A helical minibinder against a PadR family regulator

The surface covered by this binder was mostly helical, with leucine, alanine, valine and phenylalanine side chains lying among charged arginines and glutamates. It belonged to the transcription regulator PadR N-terminal domain-containing protein of an Acidimicrobiaceae bacterium. All structures and outcomes described here came from computational prediction, and none was measured in a laboratory.

Target sequence: MPPSTRPRRASRSACVTATIMPTEPADGLPRRFLPAFLLLGLERAGTSYGYELYETVTSLGLSVDLAAVYRGLRTMQQRDLVTSQWVPSLSGPDRRLYSLTESGRQQARAAATELAAVRDGLVAALEHFSTRDGAPA

Starting binder sequence: DDDEEAIRNPHRRMVNEMLRSVARNIAIVEAALDAGEAGSPAGLAALRRPRQNLRFIDIYLDMVKGFGRRYRRQ

This is the structural model for those sequences.
């Protein structure tokens, strides 16, 4: 049961797409895409700390918290997709620096090629929609 | 033990979901056009998921365009 007395100023999504979406989480990238986007972040950066990857993926619209990012990284490390090393801190918590075990850039580029092709079809369909309804009903 | 396609190739799993969603999105848009609902509240609601998926694809494409740009030249 959603208790939802939370303040709800219309998020920018609600302002932009007023007919929409009941909640902002539906506008964000699905959480199940987190592993792919963590890898994309590492593919771009080469190495990264977990908090930096968290900032990257949330800035892209993934609705996850920091703990989910660290769990995703741990899972990918257990599956040998990423590796990490401690960067020792003499005065504070050690930090883990994450790296790829091998590059997935070609896999991501192949995926991007496929997505670009279907993107064109979706854009064409949406443009037909706009052309047909440019005048008010 | 690790036939987890999603584990070994998270890009492929996500792309497959996006490809399937786009096909459904196109069908939804075309059905709304056929029903003459393009400017109605129902038609606008039908655009929500197609537009959302377009944004997701664009985010992915933008991230991939950044590959190979090292912070310093190799």
């Amino acid at each position: 049961m959603p208790p939802s007395t939370r303040p709800r100023r219309a998020s920018r999504s609600a302002c932009v797409t007023a007919t929409i979406m009941p909640t902002e989480p539906a506008d964000g990238l699905p959480r199940r895409f987190l592993p792919a986007f963590l890898l994309l972040g590492l593919e771009r950066a080469g190495t990264s700390y977990g908090y930096e990857l968290y900032e990257t993926v949330t800035s892209l619209g993934l609705s996850v918290d920091l703990a989910a990012v660290y769990r995703g990284l741990r899972t990918m490390q257990q599956r040998d997709l990423v590796t990490s090393q401690w960067v020792p801190s003499l005065s504070g918590p050690d930090r883990r620096l994450y790296s790829l075990t091998e590059s997935g850039r070609q896999q991501a580029r192949a995926a991007a090629t496929e997505l670009a092709a279907v993107r064109d079809g979706l854009v064409a369909a949406l443009e037909h929609f706009s052309t047909r309804d440019g005048a008010p009903a | 033990d690790d036939d987890e396609e999603a584990i070994r190739n998270p890009h492929r799993r996500m792309v497959n979901e996006m490809l399937r969603s786009v096909a459904r999105n196109i069908a939804i848009v075309e059905a709304a056009l056929d029903a003459g609902e393009a400017g109605s509240p129902a038609g606008l609601a039908a655009l929500r998921r197609p537009r959302q998926n377009l944004r997701f694809i664009d985010i992915y494409l933008d991230m991939v365009k950044g590959f190979g740009r090292r912070y310093r030249r190799q």

The 74-residue binder had three helices. Helix 2 ran from target F33 and A36, past target L115 and V118, to target F129. Helix 3 came back along target R119 and A112 toward target L40 and R44, and gave way to a tail. Each step was made on the best design so far, called the template, and was compared with it. Substitutions were carried forward only when they improved on the template.

The first step, G39P, gave a far poorer predicted binder. Binder G39 lay in the loop between helices 2 and 3 and only grazed target D133, yet with proline there the binder could not be placed reliably on the target. Glycine allows backbone angles that proline forbids, so the substitution may have distorted the turn that aligned the two helices.

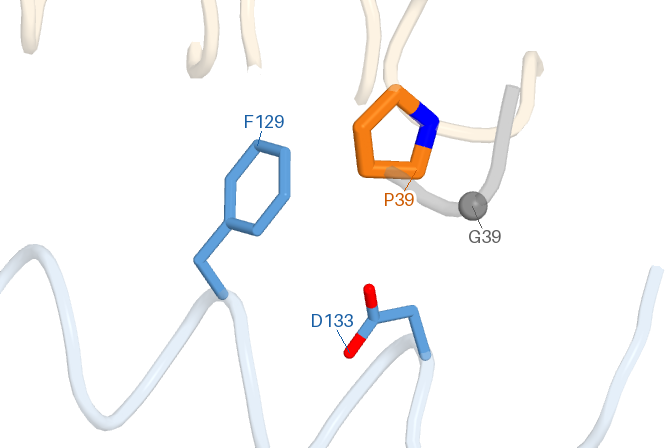
G39P laid onto the template's pose near target F129 and D133, with the old residue in gray, the new one in orange and target residues in blue. In every panel, a dashed line is a polar contact in that particular model; the text follows the consensus of the predictions, so the two can differ.

The predicted effect of F67M was negative. In the binder's tail, phenylalanine had rested against target E43, R105 and R109, whereas methionine kept only E43. Binder P10 also lost contact with target A36. A broad aromatic ring can lie along arginine side chains, and the narrower methionine probably covered them less well.

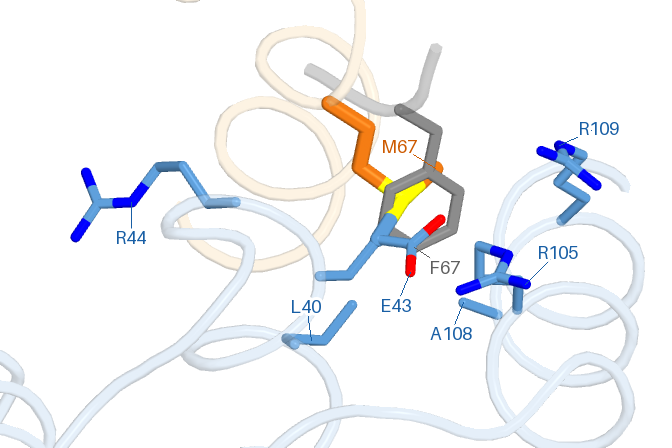
F67M with target L40, E43, R44, R105, A108 and R109.

K65P produced a better predicted binder and entered the template. The lysine, just beyond helix 3, had made no lasting contact with the target, while the proline lay against target E43. Proline also restricts the backbone, and it may have steadied the chain where the tail left the helix.

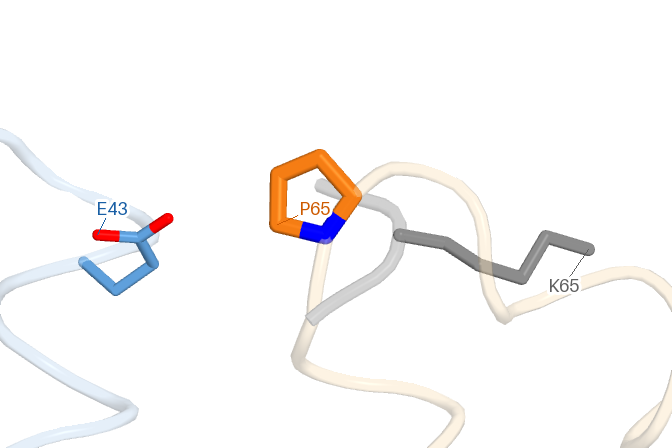
K65P beside target E43.

With F56N, the design became a poorer predicted binder. The phenylalanine in helix 3 had touched target L29 and F33. Asparagine kept L29 and formed a hydrogen bond to the backbone of target G28, while binder Y60 gained one to the backbone of target A108. These bonds apparently did not repay the loss of the ring, perhaps because polar groups must give up water to form them.

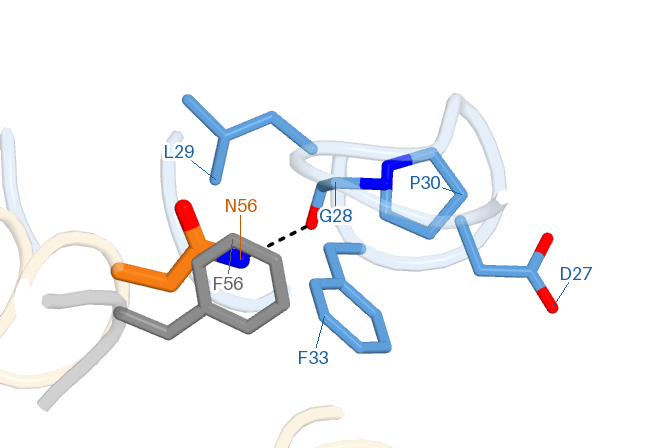
F56N among target D27, G28, L29, P30 and F33.

P10Y had a strongly negative predicted effect. Binder P10 began helix 2 and sat against target P35, and the tyrosine variant had no dependable placement on the target. Proline is compact and suits the first turn of a helix, so tyrosine may have both crowded the site and unsettled the start of the helix.

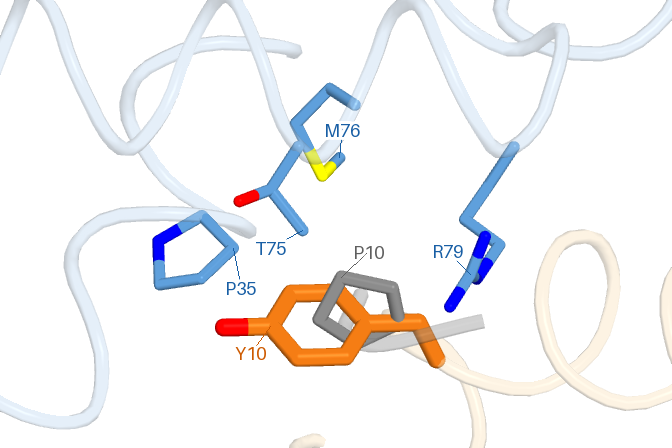
P10Y laid onto the template's pose, with target P35, T75, M76 and R79.

The combination R12K+I26A+L33P, all in helix 2, made a much poorer predicted binder. Neither residue at position 12 held a consistent contact in this comparison. Alanine gave up the contacts of binder I26 with target L122 and A125, and proline those of binder L33 with target F129 and R132. Binder F56 also parted from target F33. Lost nonpolar surface and a proline late in the helix were both plausible causes, but their shares could not be separated.

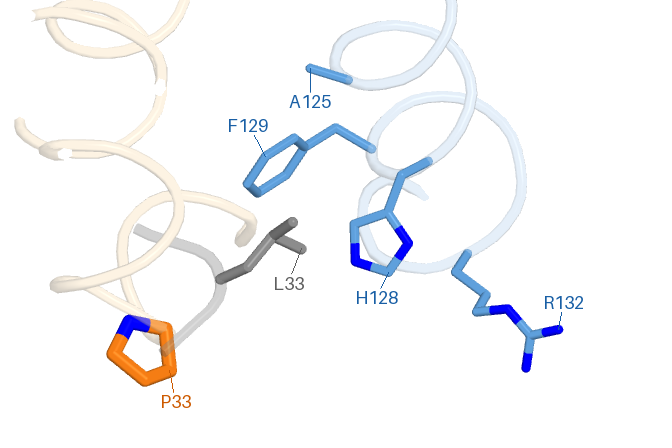
L33P with target A125, H128, F129 and R132.

For L54W, the predicted effect was large and negative. From helix 3, the leucine had fitted against target R119, L122 and V123. With tryptophan, no trustworthy arrangement of the complex emerged, which suggested that the rigid double ring was too bulky for the space between the helices.

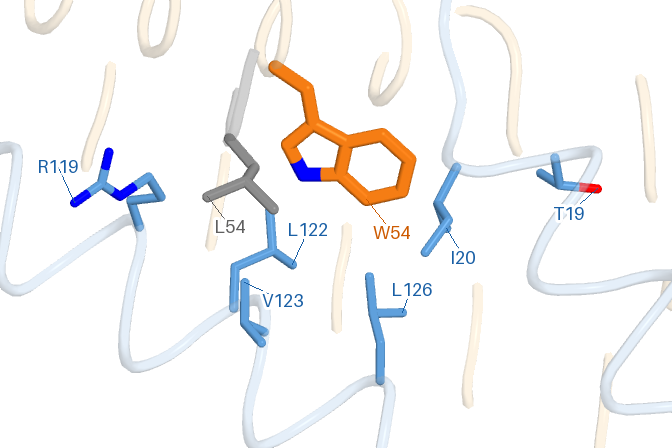
L54W with target T19, I20, R119, L122, V123 and L126.

L54K, at the same position, left predicted binding about unchanged. Lysine lost target L122 but still lay against target R119 and V123, despite bringing a positive charge near that arginine. Binder R72 also came up against target R119. The slender, flexible hydrocarbon stem of lysine could probably stand in for leucine where tryptophan could not, so shape seemed to matter more than charge here. The template kept leucine.

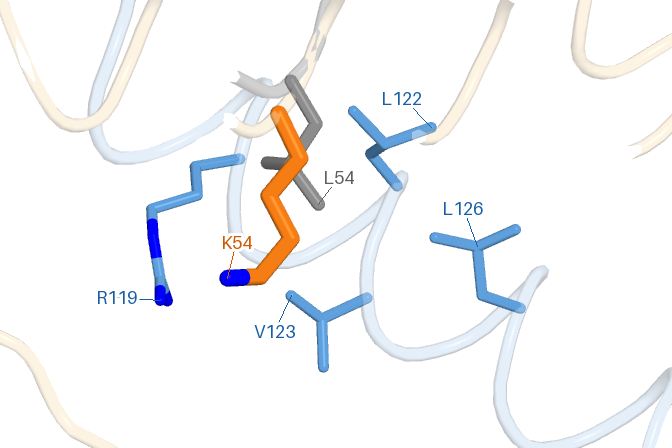
L54K with target R119, L122, V123 and L126.

M63W yielded a far poorer predicted binder. Methionine at the end of helix 3 had touched target L40, R44 and L60, and tryptophan kept these while adding target G41 and T56. The contacts alone did not explain the result. The large ring may have fitted with strain where a flexible chain could adapt.

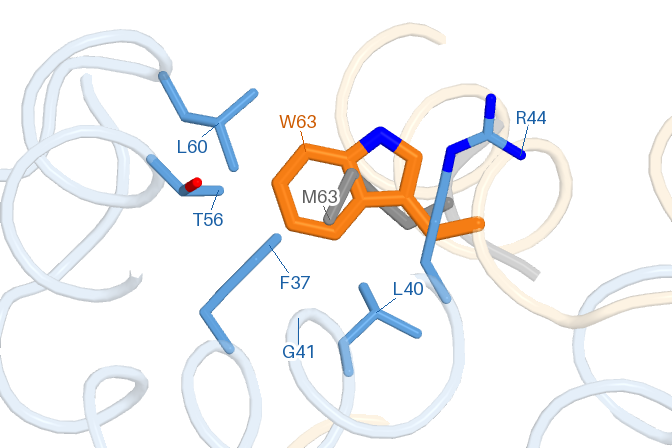
M63W among target F37, L40, G41, R44, T56 and L60.

The next step, M18I, had a negative predicted effect. Both side chains reached from helix 2 to target L115. Elsewhere, binder L61 gained a contact with that leucine, and binder F56 lost its contact with target F33. Isoleucine branches close to the backbone and may have shifted its neighbours, even though it was nonpolar like the methionine it replaced.

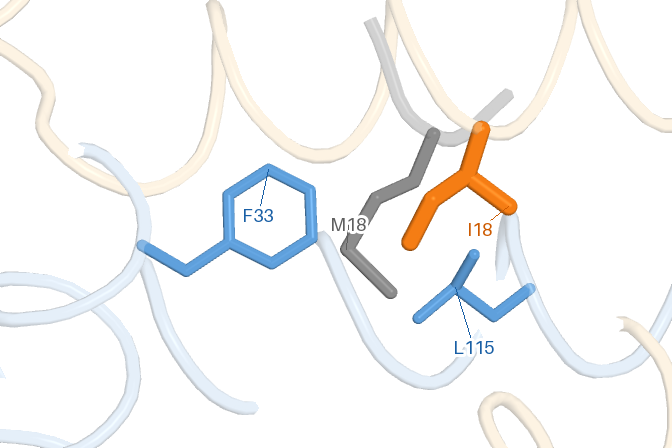
M18I with target F33 and L115.

F67T resulted in a much poorer predicted binder. In the template carrying P65, binder F67 lay on target A112, T113 and A116, and threonine held none of them. New contacts from binder I59 to target L60 and from binder Y60 to the backbone of target A108 did not compensate, and binder F56 again left target F33. Together with F67M, this suggested that the tail benefited from a large aromatic side chain.

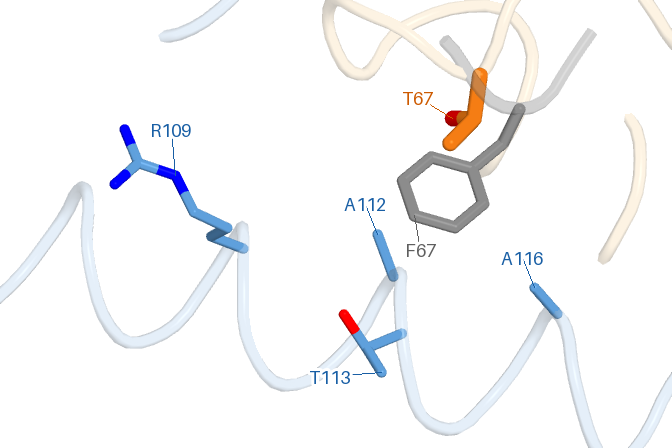
F67T with target R109, A112, T113 and A116.

The predicted effect of V29W was strongly negative. Valine and tryptophan both met target F129 from helix 2. Farther away, binder I7 gained a backbone hydrogen bond to target R79, while binder F56 lost target F33. These changes did not readily account for so large an effect, although the added bulk may have altered how the helix sat.

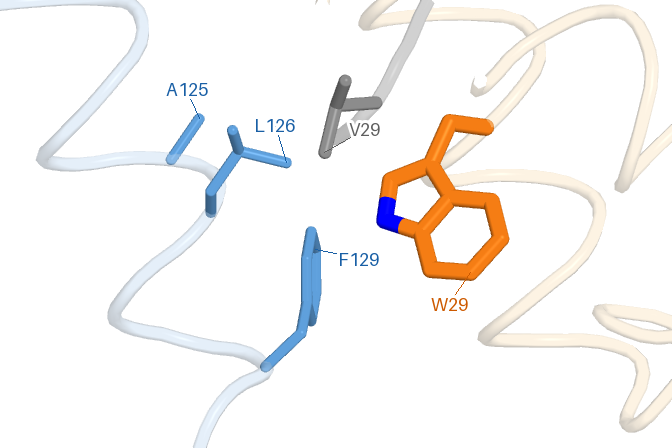
V29W with target A125, L126 and F129.

E37M gave a poorer predicted binder. The glutamate, in the loop after helix 2, had no regular partner on the target, and methionine merely brushed target F129. Binder R72 also moved near the like charge of target R119, but that had happened without penalty in L54K. The cause therefore remained unclear.

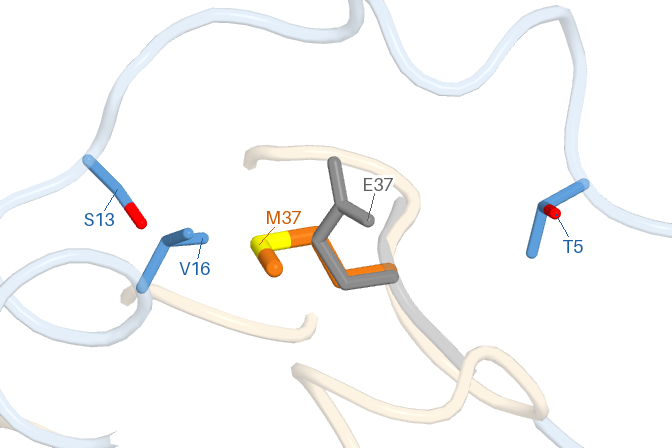
E37M with the template laid onto the variant's pose, showing target T5, S13 and V16.

For M14F, the predicted effect was positive, and the substitution was carried forward. In the template, this helix 2 methionine had touched only target F33, whereas phenylalanine reached target F33, F37 and L115. The ring probably filled this aromatic and aliphatic patch more completely. Contacts shifted elsewhere too: binder R13 met target F33, binder E30 met target F129, and binder I59 met target L60. Among those lost was the one between binder F56 and target F33, so its absence alone was unlikely to explain the earlier declines.

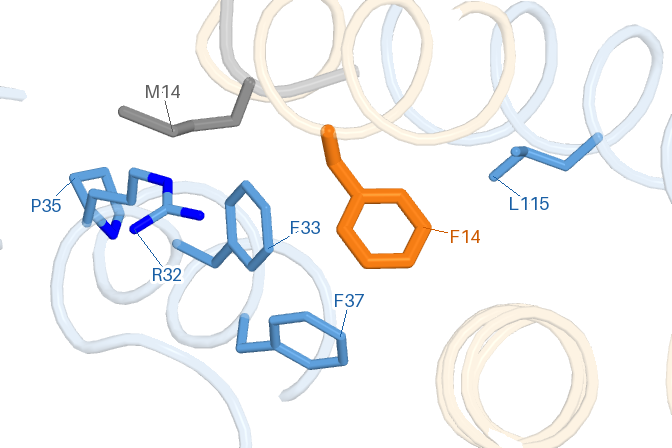
M14F among target R32, F33, P35, F37 and L115.

I7R+L19R+P50L made a better predicted binder, and all three substitutions joined the template. In helix 1, binder R7 stayed against target R79 and added a backbone hydrogen bond to it, despite their like charges. In helix 2, binder R19 exchanged a nonpolar contact with target V118 for a salt bridge to target E114. In helix 3, binder L50 kept the proline's contact with target L126 and extended to target L122, and removing proline may also have regularized the helix. Some contacts lapsed, including binder I26 with target L122 and binder L54 with target V123. No single substitution could be credited with the gain.

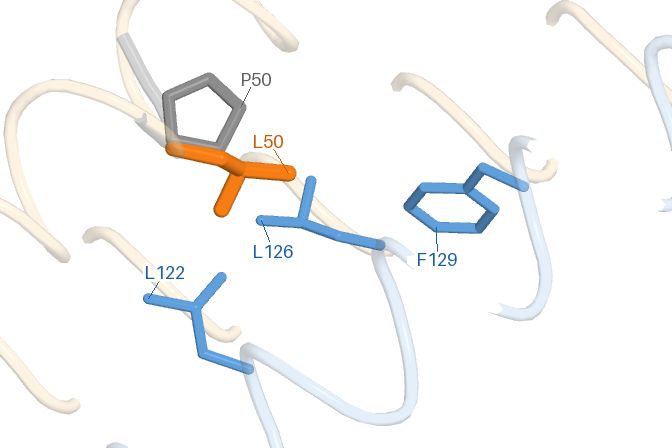
P50L with target L122, L126 and F129.

The predicted effect of E17K was roughly neutral, and the template kept glutamate. Binder E17 in helix 2 had touched target R32 and F33 and formed a salt bridge with the arginine. Lysine kept F33 but set a positive charge beside R32. The salt bridge apparently contributed little, as is common when water can screen the charges.

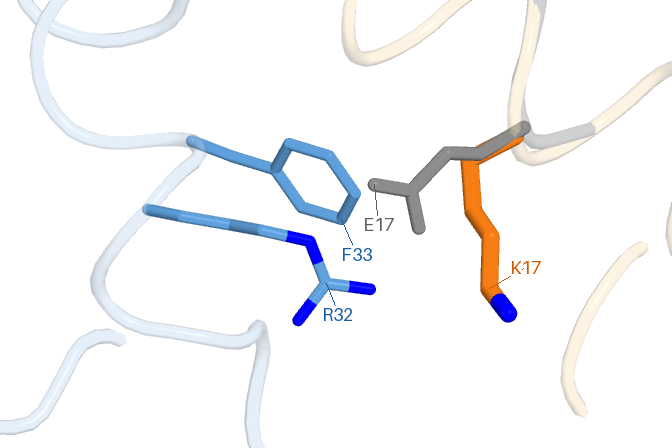
E17K with target R32 and F33.

E30I+R55L+R72G made little difference to predicted binding and was not retained. Isoleucine in helix 2 touched target F129 as glutamate had. In helix 3, position 55 traded a glancing contact with target D27 for contact with target T23. In the tail, glycine removed both the contact with target R119 and the like charge beside it. These changes may each have been minor, or they may have cancelled.

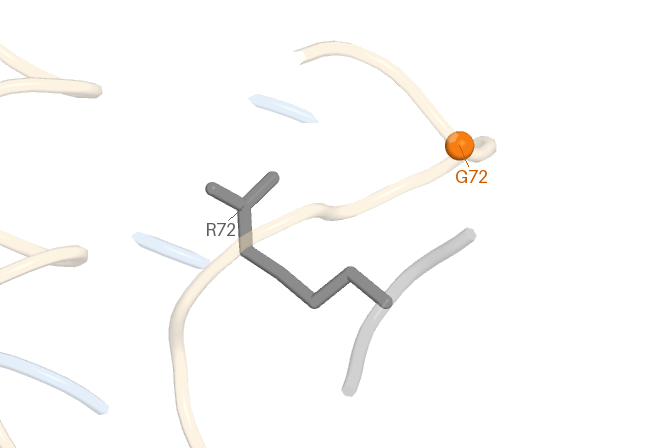
R72G with the template laid onto the variant's pose and no target residue near enough to be drawn.

The best design overall was the start with I7R+M14F+L19R+P50L+K65P. It was a far better predicted binder than the starting design, and its interface was modelled with confidence.

Final binder sequence: DDDEEARRNPHRRFVNEMRRSVARNIAIVEAALDAGEAGSPAGLAALRRLRQNLRFIDIYLDMVPGFGRRYRRQ

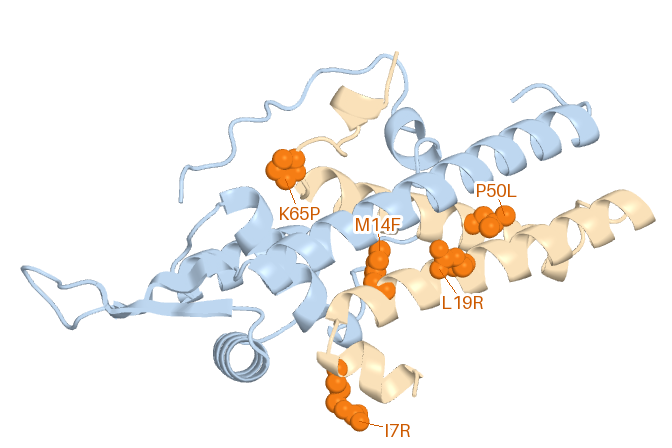
The whole final complex, with the target in pale blue, the binder in pale orange and side chains that differ from the start as orange spheres.

For this target, the predictions favored two binder helices presenting closely fitted, mostly nonpolar side chains. Phenylalanine was preferred at binder position 14, against target F33, F37 and L115, at position 56, beside target L29, and at position 67, near target A112 and T113. Flexible methionine suited binder positions 18 and 63, compact valine suited 29, and either leucine or lysine served at 54. Binder R7, R19 and L50 were favored as a group, while I26 and L33 were supported only by a combined step. Binder H11, V15, I57, Y60 and L61 also lay in the heart of the interface but were never varied.

The predictions also favored proline at binder positions 10 and 65, near helix boundaries, and glycine over proline in the turn at 39. They weighed against oversized rings at binder positions 10, 29, 54 and 63, against giving up the rings at 56 and 67, and against methionine at 37. Positive charge was tolerated at 17 and 54 even beside target arginines, so at the positions tried, side-chain fit and backbone shape appeared to count for more than charge pairing.